Interviewer: The target is a 2Fe-2S ferredoxin from Cytophagales, with this sequence: MPRILIRNLNDKVVTAKDNSTSILNIIHESGIDWMHACGAKGRCTSCKMIVHEGLDKMGEDSEAEKRFRAMGRLKDNQRLACQNQLTADLEVSVAEENKFPHMNYSE

The starting minibinder is: GFFKELIKEEKETAKELGEKSKELFEEFVKDFEDFLKHVPRPYYKQMVYMFKFEEDEIIESFDELNDEEKKEVKKQFDKLFENMLKLLQ

Here is the predicted structure of the unmutated complex.
């Protein structure tokens, strides 16, 4: 099963139990809070991941990602956790603007 | 409690919206309510500010709405956020 390493949560490793669901759901089911201001509907970028490793193995942009990328709201190394399934190992970070005030991030 | 007042404020602000705009607005409020259930109560005010920061991008994504409808729903979002901040004073 593929894994997610979250660098700025002290290299926390999350393993997919079910790869038929979104990366966001995998993170949440592991007990990790992750922003999703639009309710995971692809209407915002608050669930974005900064992808350090594994970006080249992720699939094509979803329609939401294409729109936000064209608007300049999603950088080349960013993908939306709610719009993608975990198909290969990833190393990611939470973007500074999407950090929760009650969590302790390592960076 | 806060959630009962949130639903009350949602219903009052949604009265002035057309059917499609109302559906999108109510969907947002339900999702925001579900989101807050994951957050400790002392942080609700900070979460409201974080969601308010995302407001314009969320409204712009409402492809179902024309520009005038987006302006109207923005007024109701702004009103909702202002009222939530008052409840959290």
């Amino acid at each position: 099963m593929p894994r997610i390493l979250i660098r700025n949560l002290n290299d926390k490793v999350v393993t997919a139990k079910d790869n038929s669901t979104s990366i966001l759901n995998i993170i949440h089911e592991s007990g990790i809070d992750w922003m999703h201001a639009c309710g995971a509907k692809g209407r915002c970028t608050s669930c974005k991941m900064i992808v350090h490793e594994g970006l080249d193995k992720m699939g094509e942009d979803s329609e939401a990602e294409k729109r936000f990328r064209a608007m300049g709201r999603l950088k080349d190394n960013q993908r939306l956790a709610c719009q993608n399934q975990l198909t290969a190992d990833l190393e990611v970070s939470v973007a500074e603007e999407n950090k929760f005030p009650h969590m302790n991030y390592s960076e | 409690g806060f959630f009962k007042e949130l639903i009350k404020e949602e219903k009052e602000t949604a009265k002035e919206l057309g059917e499609k705009s109302k559906e999108l607005f109510e969907e947002f409020v339900k999702d925001f309510e579900d989101f807050l259930k994951h957050v400790p109560r002392p942080y609700y005010k900070q979460m409201v500010y974080m969601f308010k920061f995302e407001e314009d991008e969320i409204i712009e994504s409402f492809d179902e709405l024309n520009d005038e409808e987006k302006k109207e729903v923005k007024k109701q979002f702004d009103k909702l956020f202002e009222n939530m901040l008052k409840l959290l004073q």

Where do they meet?

Designer: Mostly along the target's loops. Binder F35 on helix 2, with Y43, M47, M50 and F51 on helix 3, covers a largely nonpolar patch formed by target M35, H36, A37, F100, P101 and H102. Acidic binder residues pair with the target's positively charged K41, R43 and R73. All the structures and outcomes here are computed predictions, untested by experiment. Each round edits the best design so far, which we call the baseline.

Interviewer: Were the binder to carry F35L, how would it fare against the starting design?

Designer: Likely better, and it becomes the baseline. Leucine on helix 2 touches target M35, H36 and F100, just as phenylalanine does. Nearby, binder M47 takes over from F51 in contacting target M35. The smaller nonpolar side chain may let its neighbours settle more comfortably onto the patch.

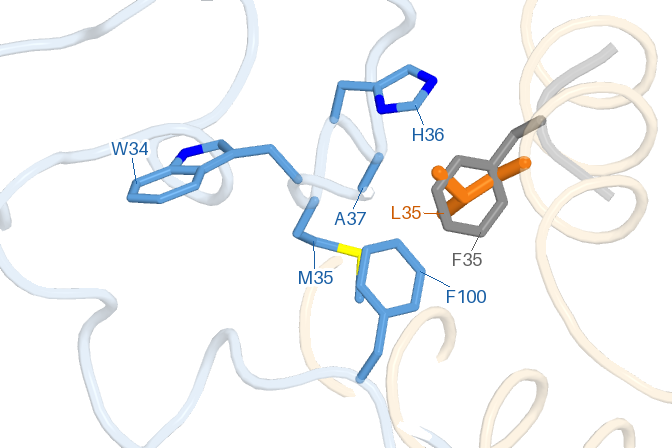
F35L, with the old side chain in gray, the new one in orange, and target W34, M35, H36, A37 and F100 in blue. In every panel, a dashed line is a polar contact in that particular model; the discussion ignores those that don't recur across predictions.

Interviewer: True or false: L35F with Y43L would boost affinity.

Designer: False; predicted affinity falls sharply, so the baseline stays. Binder L35 normally meets target M35, H36 and F100, while Y43 on helix 3 rests against target P101 and H102. The variant cannot be placed reliably, so its contacts are unknown, and this round cannot divide the blame.

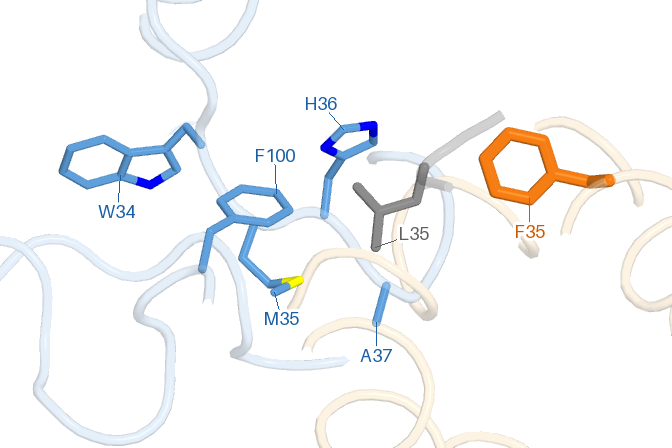
L35F near target M35, H36 and F100, with the variant overlaid on the baseline's pose.

Interviewer: What do P40M and D63E do to the strength of the complex?

Designer: They weaken it in the prediction and are dropped. Both sit in binder loops. P40 lies against target H102, whereas methionine only grazes target D33. D63 brushes target R43 and R67, but glutamate finds no lasting partner. The binder also sits differently, perhaps because proline's rigidity helps shape its loop.

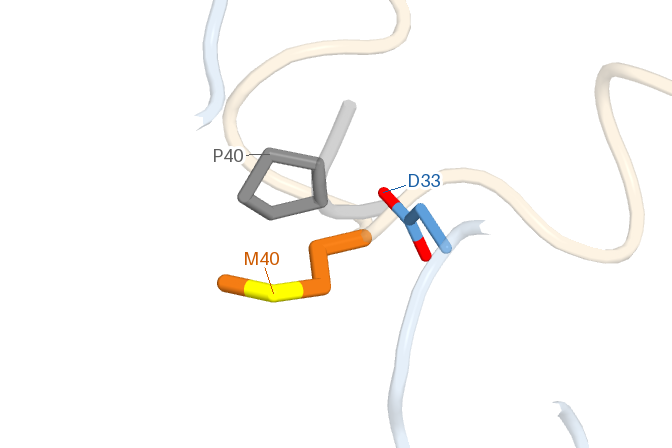
P40M near target D33, with the old binder overlaid on the new pose.

Interviewer: Choose one label for Y43D with F51N: beneficial, detrimental, or neutral.

Designer: Strongly detrimental to predicted binding, so neither is kept. These helix 3 rings cover target P101 and H102 from position 43, and target A37 from position 51. Without them, no dependable binding arrangement emerges. Small polar side chains are probably poor replacements on a surface that offers mainly nonpolar contact.

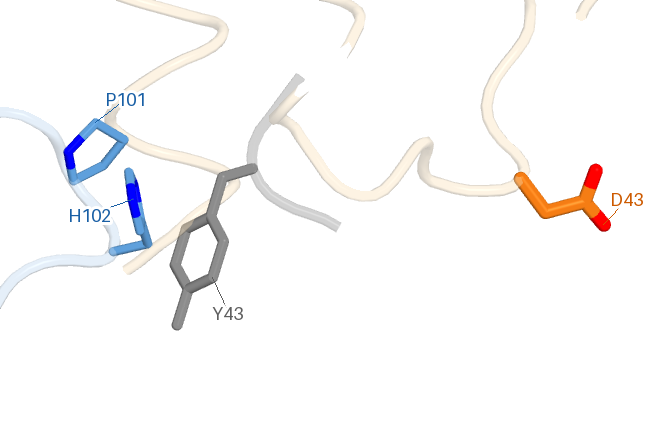
Y43D beside target P101 and H102, with the variant overlaid on the baseline's pose.

Interviewer: Do M47F and E60R improve complementarity at the interface?

Designer: No, modelled binding worsens, and both helix 3 edits are discarded. Phenylalanine keeps methionine's contacts with target M35, F100 and P101. Arginine, however, gives up E60's salt bridge to target R73 and merely skims target M71. Binder E57 also loses its hold on target C44 and T45. The charge reversal is a plausible cause, though the bulkier ring could contribute.

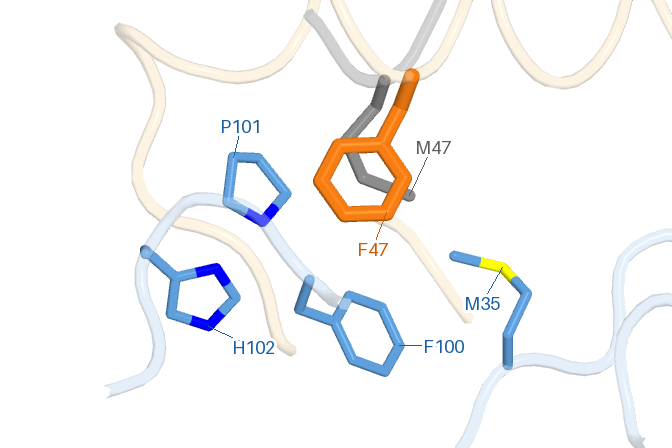
M47F among target M35, F100, P101 and H102.

Interviewer: How would a binder carrying F28W and L35F compare with the baseline?

Designer: Likely worse, so the baseline holds. On helix 2, tryptophan turns F28's faint contact with target A37 into a hydrogen bond to its backbone. But phenylalanine at 35 lacks leucine's contact with target M35, binder V39 leaves target F100, and binder E57 loses contacts with target T45. Either larger ring might offset the new bond.

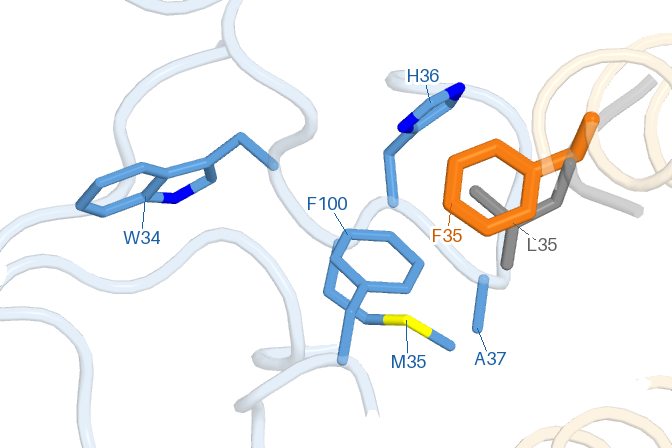
L35F beside target W34, M35, H36, A37 and F100.

Interviewer: True or false: Y43L alone would raise affinity.

Designer: False; expected affinity goes down, and tyrosine stays. Leucine still reaches target P101 and H102, so the contacts alone don't explain the loss. A flat aromatic ring often stacks well against proline and histidine, and a branched side chain may be unable to match that.

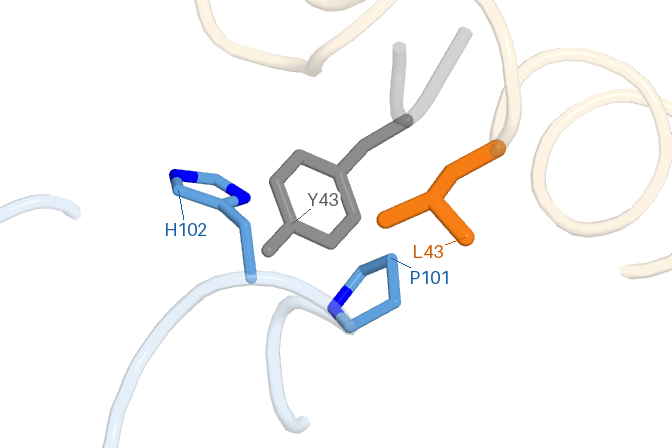
Y43L against target P101 and H102.

Interviewer: What does F28Q do to the strength of the complex?

Designer: It is predicted to strengthen it greatly, and joins the baseline. Where phenylalanine hardly reaches target A37, glutamine hydrogen-bonds to that residue's backbone. Loops often leave backbone groups available for such partners. Tryptophan also bonds there, in a poorer design that includes L35F, so glutamine's slim, flexible shape may matter, but that comparison is not clean.

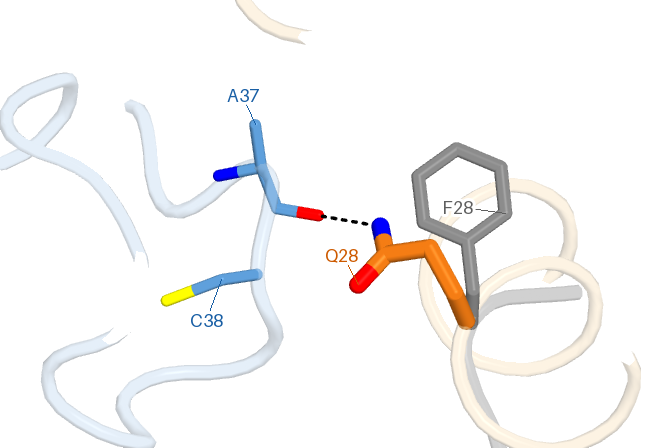
F28Q next to target A37 and C38.

Interviewer: Is V39D with F62I beneficial, detrimental, or neutral?

Designer: Highly detrimental, by prediction, and both loop edits are rejected. In the baseline, V39 nestles against target F100 and H102, and F62 lies along target R43. The variant has no trustworthy placement. Burying a charge beside target F100 would probably be costly, although losing the ring at 62 may also hurt.

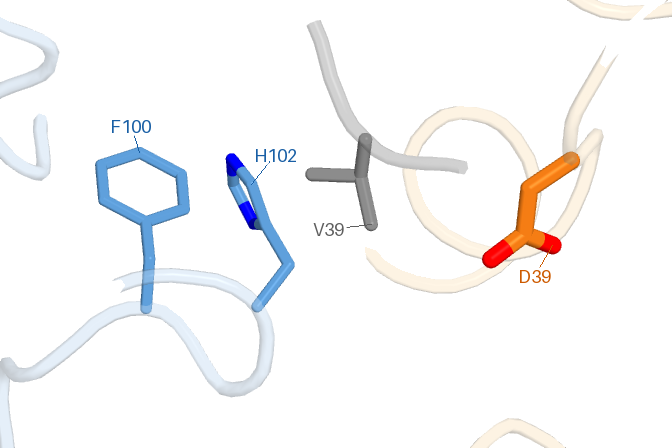
V39D near target F100 and H102, with the variant overlaid on the baseline's pose.

Interviewer: Do F53V and E54Q improve the fit to the target?

Designer: No, computed binding is about the same, and the baseline is retained. On helix 3, valine loses F53's contact with target E97. Glutamine keeps E54's contacts with target A37 and S46 but lacks its hydrogen bond to target N98. Either those lost interactions are worth little, or the edits offset each other.

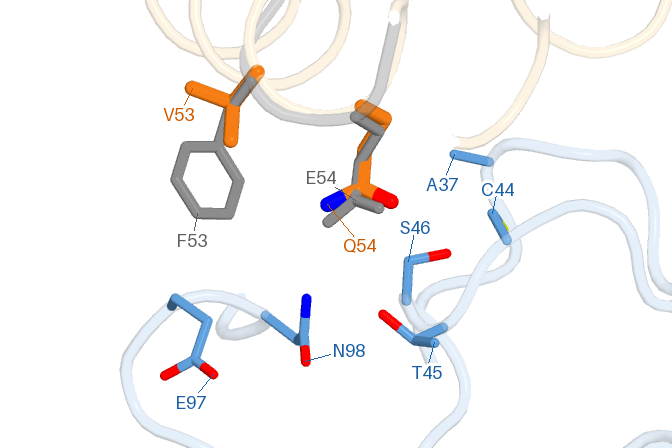
E54Q and F53V with target A37, S46, E97 and N98.

Interviewer: Were the binder to carry Q46L and E54K, how would it fare?

Designer: Likely far worse than the baseline, so neither goes forward. On helix 3, Q46 normally touches target P101, while E54 meets target A37, S46 and N98. The variant's position is too uncertain to read contacts from. Lysine may be unwelcome near the target's basic residues, but its effect cannot be separated from leucine's.

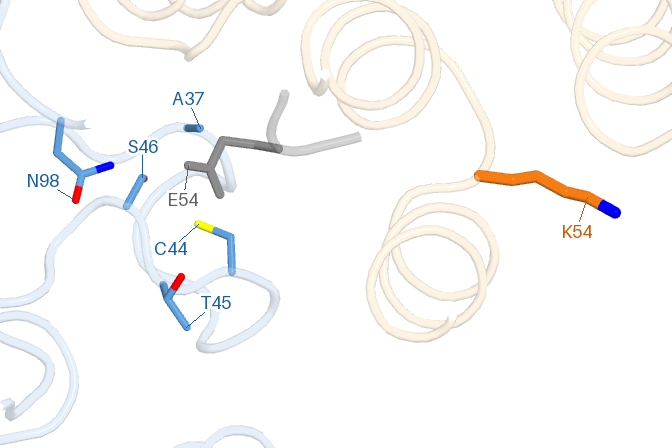
E54K near target A37, S46 and N98, with the variant overlaid on the baseline's pose.

Interviewer: True or false: M47E with E57D would boost affinity.

Designer: False; predicted affinity drops steeply, and both helix 3 edits are set aside. Glutamate at 47 retains target F100 but loses target M35 and P101. Aspartate at 57 still touches target F68 and forms a salt bridge with target R73, yet loses target C44 and the hydrogen bonds to target T45. A charge in the nonpolar patch and a shorter reach at 57 could each do harm.

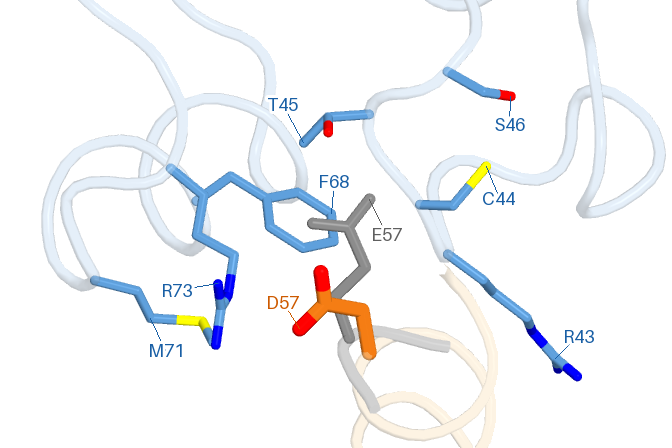
E57D among target C44, T45, F68 and R73.

Interviewer: What do F53R and E54Y do to the complex?

Designer: They strengthen it in the model, and both enter the baseline. Arginine keeps the contact with target E97 and adds a hydrogen bond to its backbone. Tyrosine preserves the contacts with target A37 and S46 and the bond to N98, while extending over target C44 and T45. Binder I58 also gains a backbone-to-backbone hydrogen bond with target R43. Both new side chains seem to combine surface coverage with polar bonding, and neither can take sole credit.

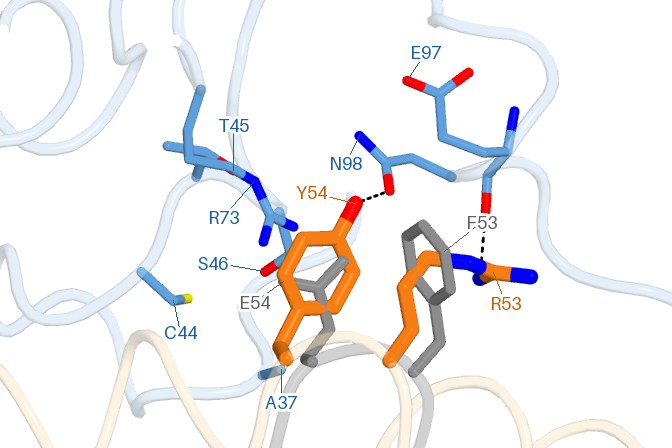
E54Y and F53R with target A37, C44, T45, S46, E97 and N98.

Interviewer: Which label suits E57K: beneficial, detrimental, or neutral?

Designer: Severely detrimental to predicted binding, so glutamate stays. E57 touches target C44 and F68, hydrogen-bonds to the backbone and side chain of target T45, and pairs with target R73. Lysine keeps a bond to T45 but loses the backbone bond and the salt bridge, and binder Y54 slips off target C44 and T45. A positive charge beside R73 probably unsettles this whole region.

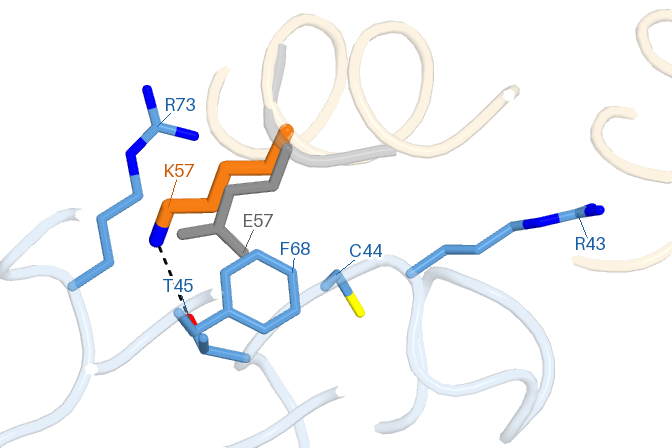
E57K among target R43, C44, T45, F68 and R73.

Interviewer: Do T13L and L35V improve complementarity?

Designer: Yes, predicted binding improves, and both are carried forward. Position 13 on helix 1 has no stable target contact before or after. Valine at 35 keeps target M35, H36 and F100, while both it and binder Y54 lose touch with target A37. These contacts don't explain the gain. Leucine might stabilize helix 1, or valine might fit more easily.

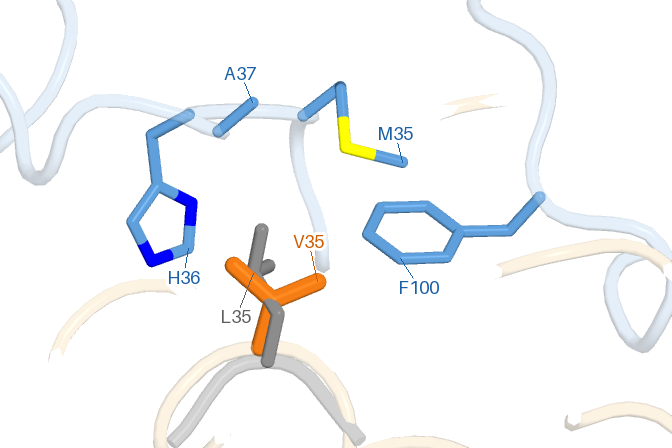
L35V beside target M35, H36, A37 and F100.

Interviewer: With V39N, how would the binder fare relative to the baseline?

Designer: Likely worse, so valine remains. Asparagine in this loop touches the same target residues, F100 and H102, which suggests the difference is chemical. Its amide would have to shed water beside those rings, with no new hydrogen bond to the target in return.

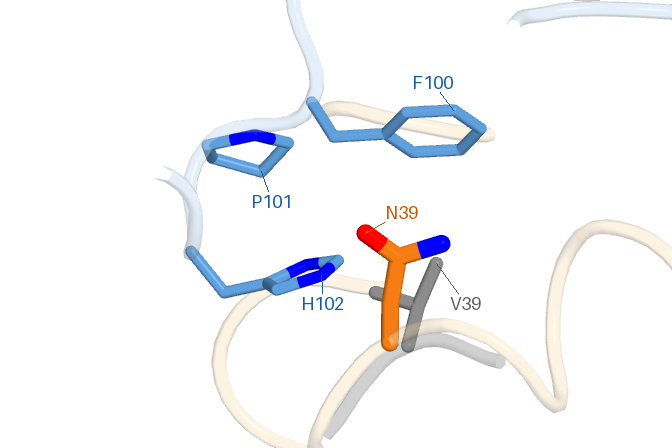
V39N beside target F100, P101 and H102.

Interviewer: True or false: F32L with V39M would increase affinity.

Designer: False; computed affinity is much lower, and the pair is dropped. Leucine on helix 2 loses F32's contact with target A37, and methionine keeps target H102 but loses F100. Binder V35 also parts from target M35, and binder E27 loses its salt bridge to target R43. New contacts along helix 3 apparently cannot compensate. Both replacements are nonpolar, so shape probably matters too.

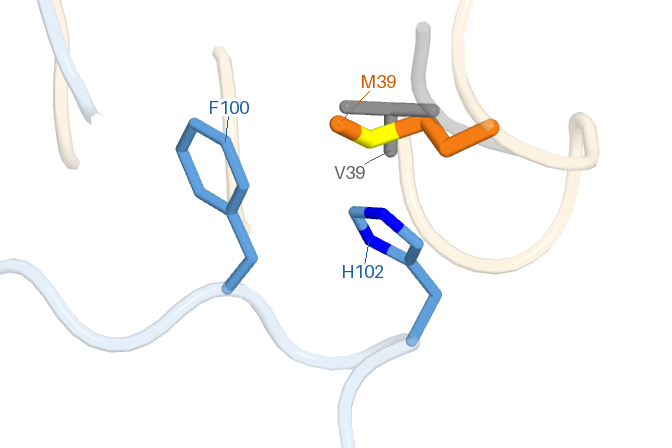
V39M near target F100 and H102.

Interviewer: What do I58T and F62G do to the strength of the complex?

Designer: They are expected to weaken it, so the baseline stands. Threonine on helix 3 keeps the backbone bond to target R43 and leans on that residue, but gives up isoleucine's contacts with target C38 and C44. Glycine in the following loop has no side chain to replace F62 against R43. Lost nonpolar coverage or a looser loop could explain the result.

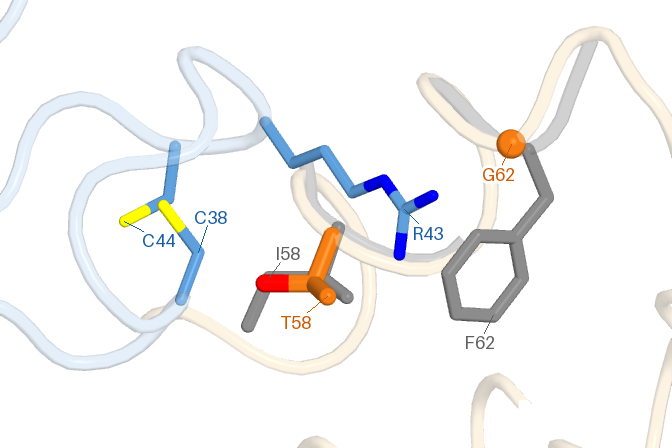
I58T and F62G with target C38, R43 and C44.

Interviewer: Choose a label for P40Y with Y54K: beneficial, detrimental, or neutral.

Designer: Detrimental in the prediction, and neither is adopted. Tyrosine at 40 finds no steady replacement for proline's contact with target H102, and binder H38 and V39 lose interactions with that histidine too. Lysine at 54 retains target S46 and the bond to N98 but no longer covers target C44 and T45. Either loss could be responsible.

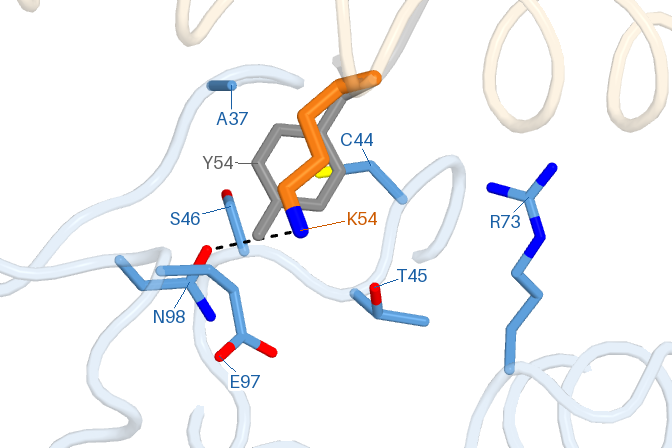
Y54K among target C44, T45, S46 and N98.

Interviewer: Which design comes out best overall?

Designer: The one carrying T13L, F28Q, F35V, F53R and E54Y relative to the start. It is predicted to bind far better than the starting design, with a confidently modelled interface. Its sequence is: GFFKELIKEEKELAKELGEKSKELFEEQVKDFEDVLKHVPRPYYKQMVYMFKRYEDEIIESFDELNDEEKKEVKKQFDKLFENMLKLLQ

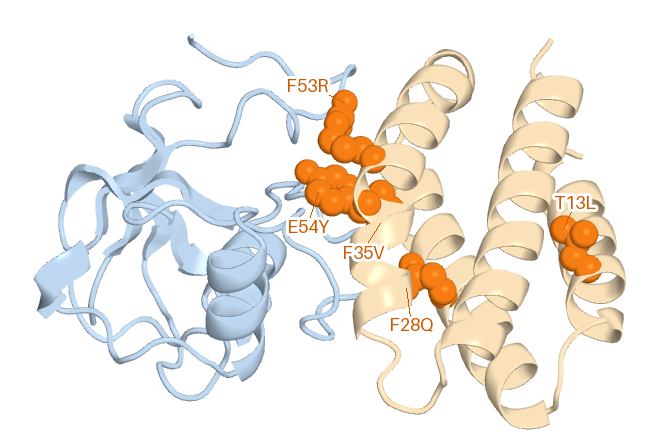
The whole final complex, with the target in pale blue, the binder in pale orange, and side chains that differ from the start as orange spheres.

Interviewer: So what does this target want from a binder?

Designer: Over target M35, F100, P101 and H102, the predictions favor well-fitted, largely nonpolar side chains: leucine or valine at binder position 35, valine at 39 and tyrosine at 43. Paired edits also suggest keeping binder P40 and M47 there, F32 and F51 against target A37, and I58 and F62 around target C38, R43 and C44.

Along the target's loops, they favor hydrogen-bonding side chains with enough reach. The clearest cases are glutamine at binder position 28, for the backbone of target A37, and glutamate at 57, for target T45 and R73. Binder R53 and Y54 are favored as a pair, reaching target E97 and N98 and covering C44 through S46.

They disfavor a positive charge at binder position 57, a polar side chain at 39 and loss of the ring at 43. Less certainly, because the evidence comes from combined edits, they also argue against lysine at 54, arginine at 60, a shorter acid at 57, and acidic residues facing the nonpolar patch.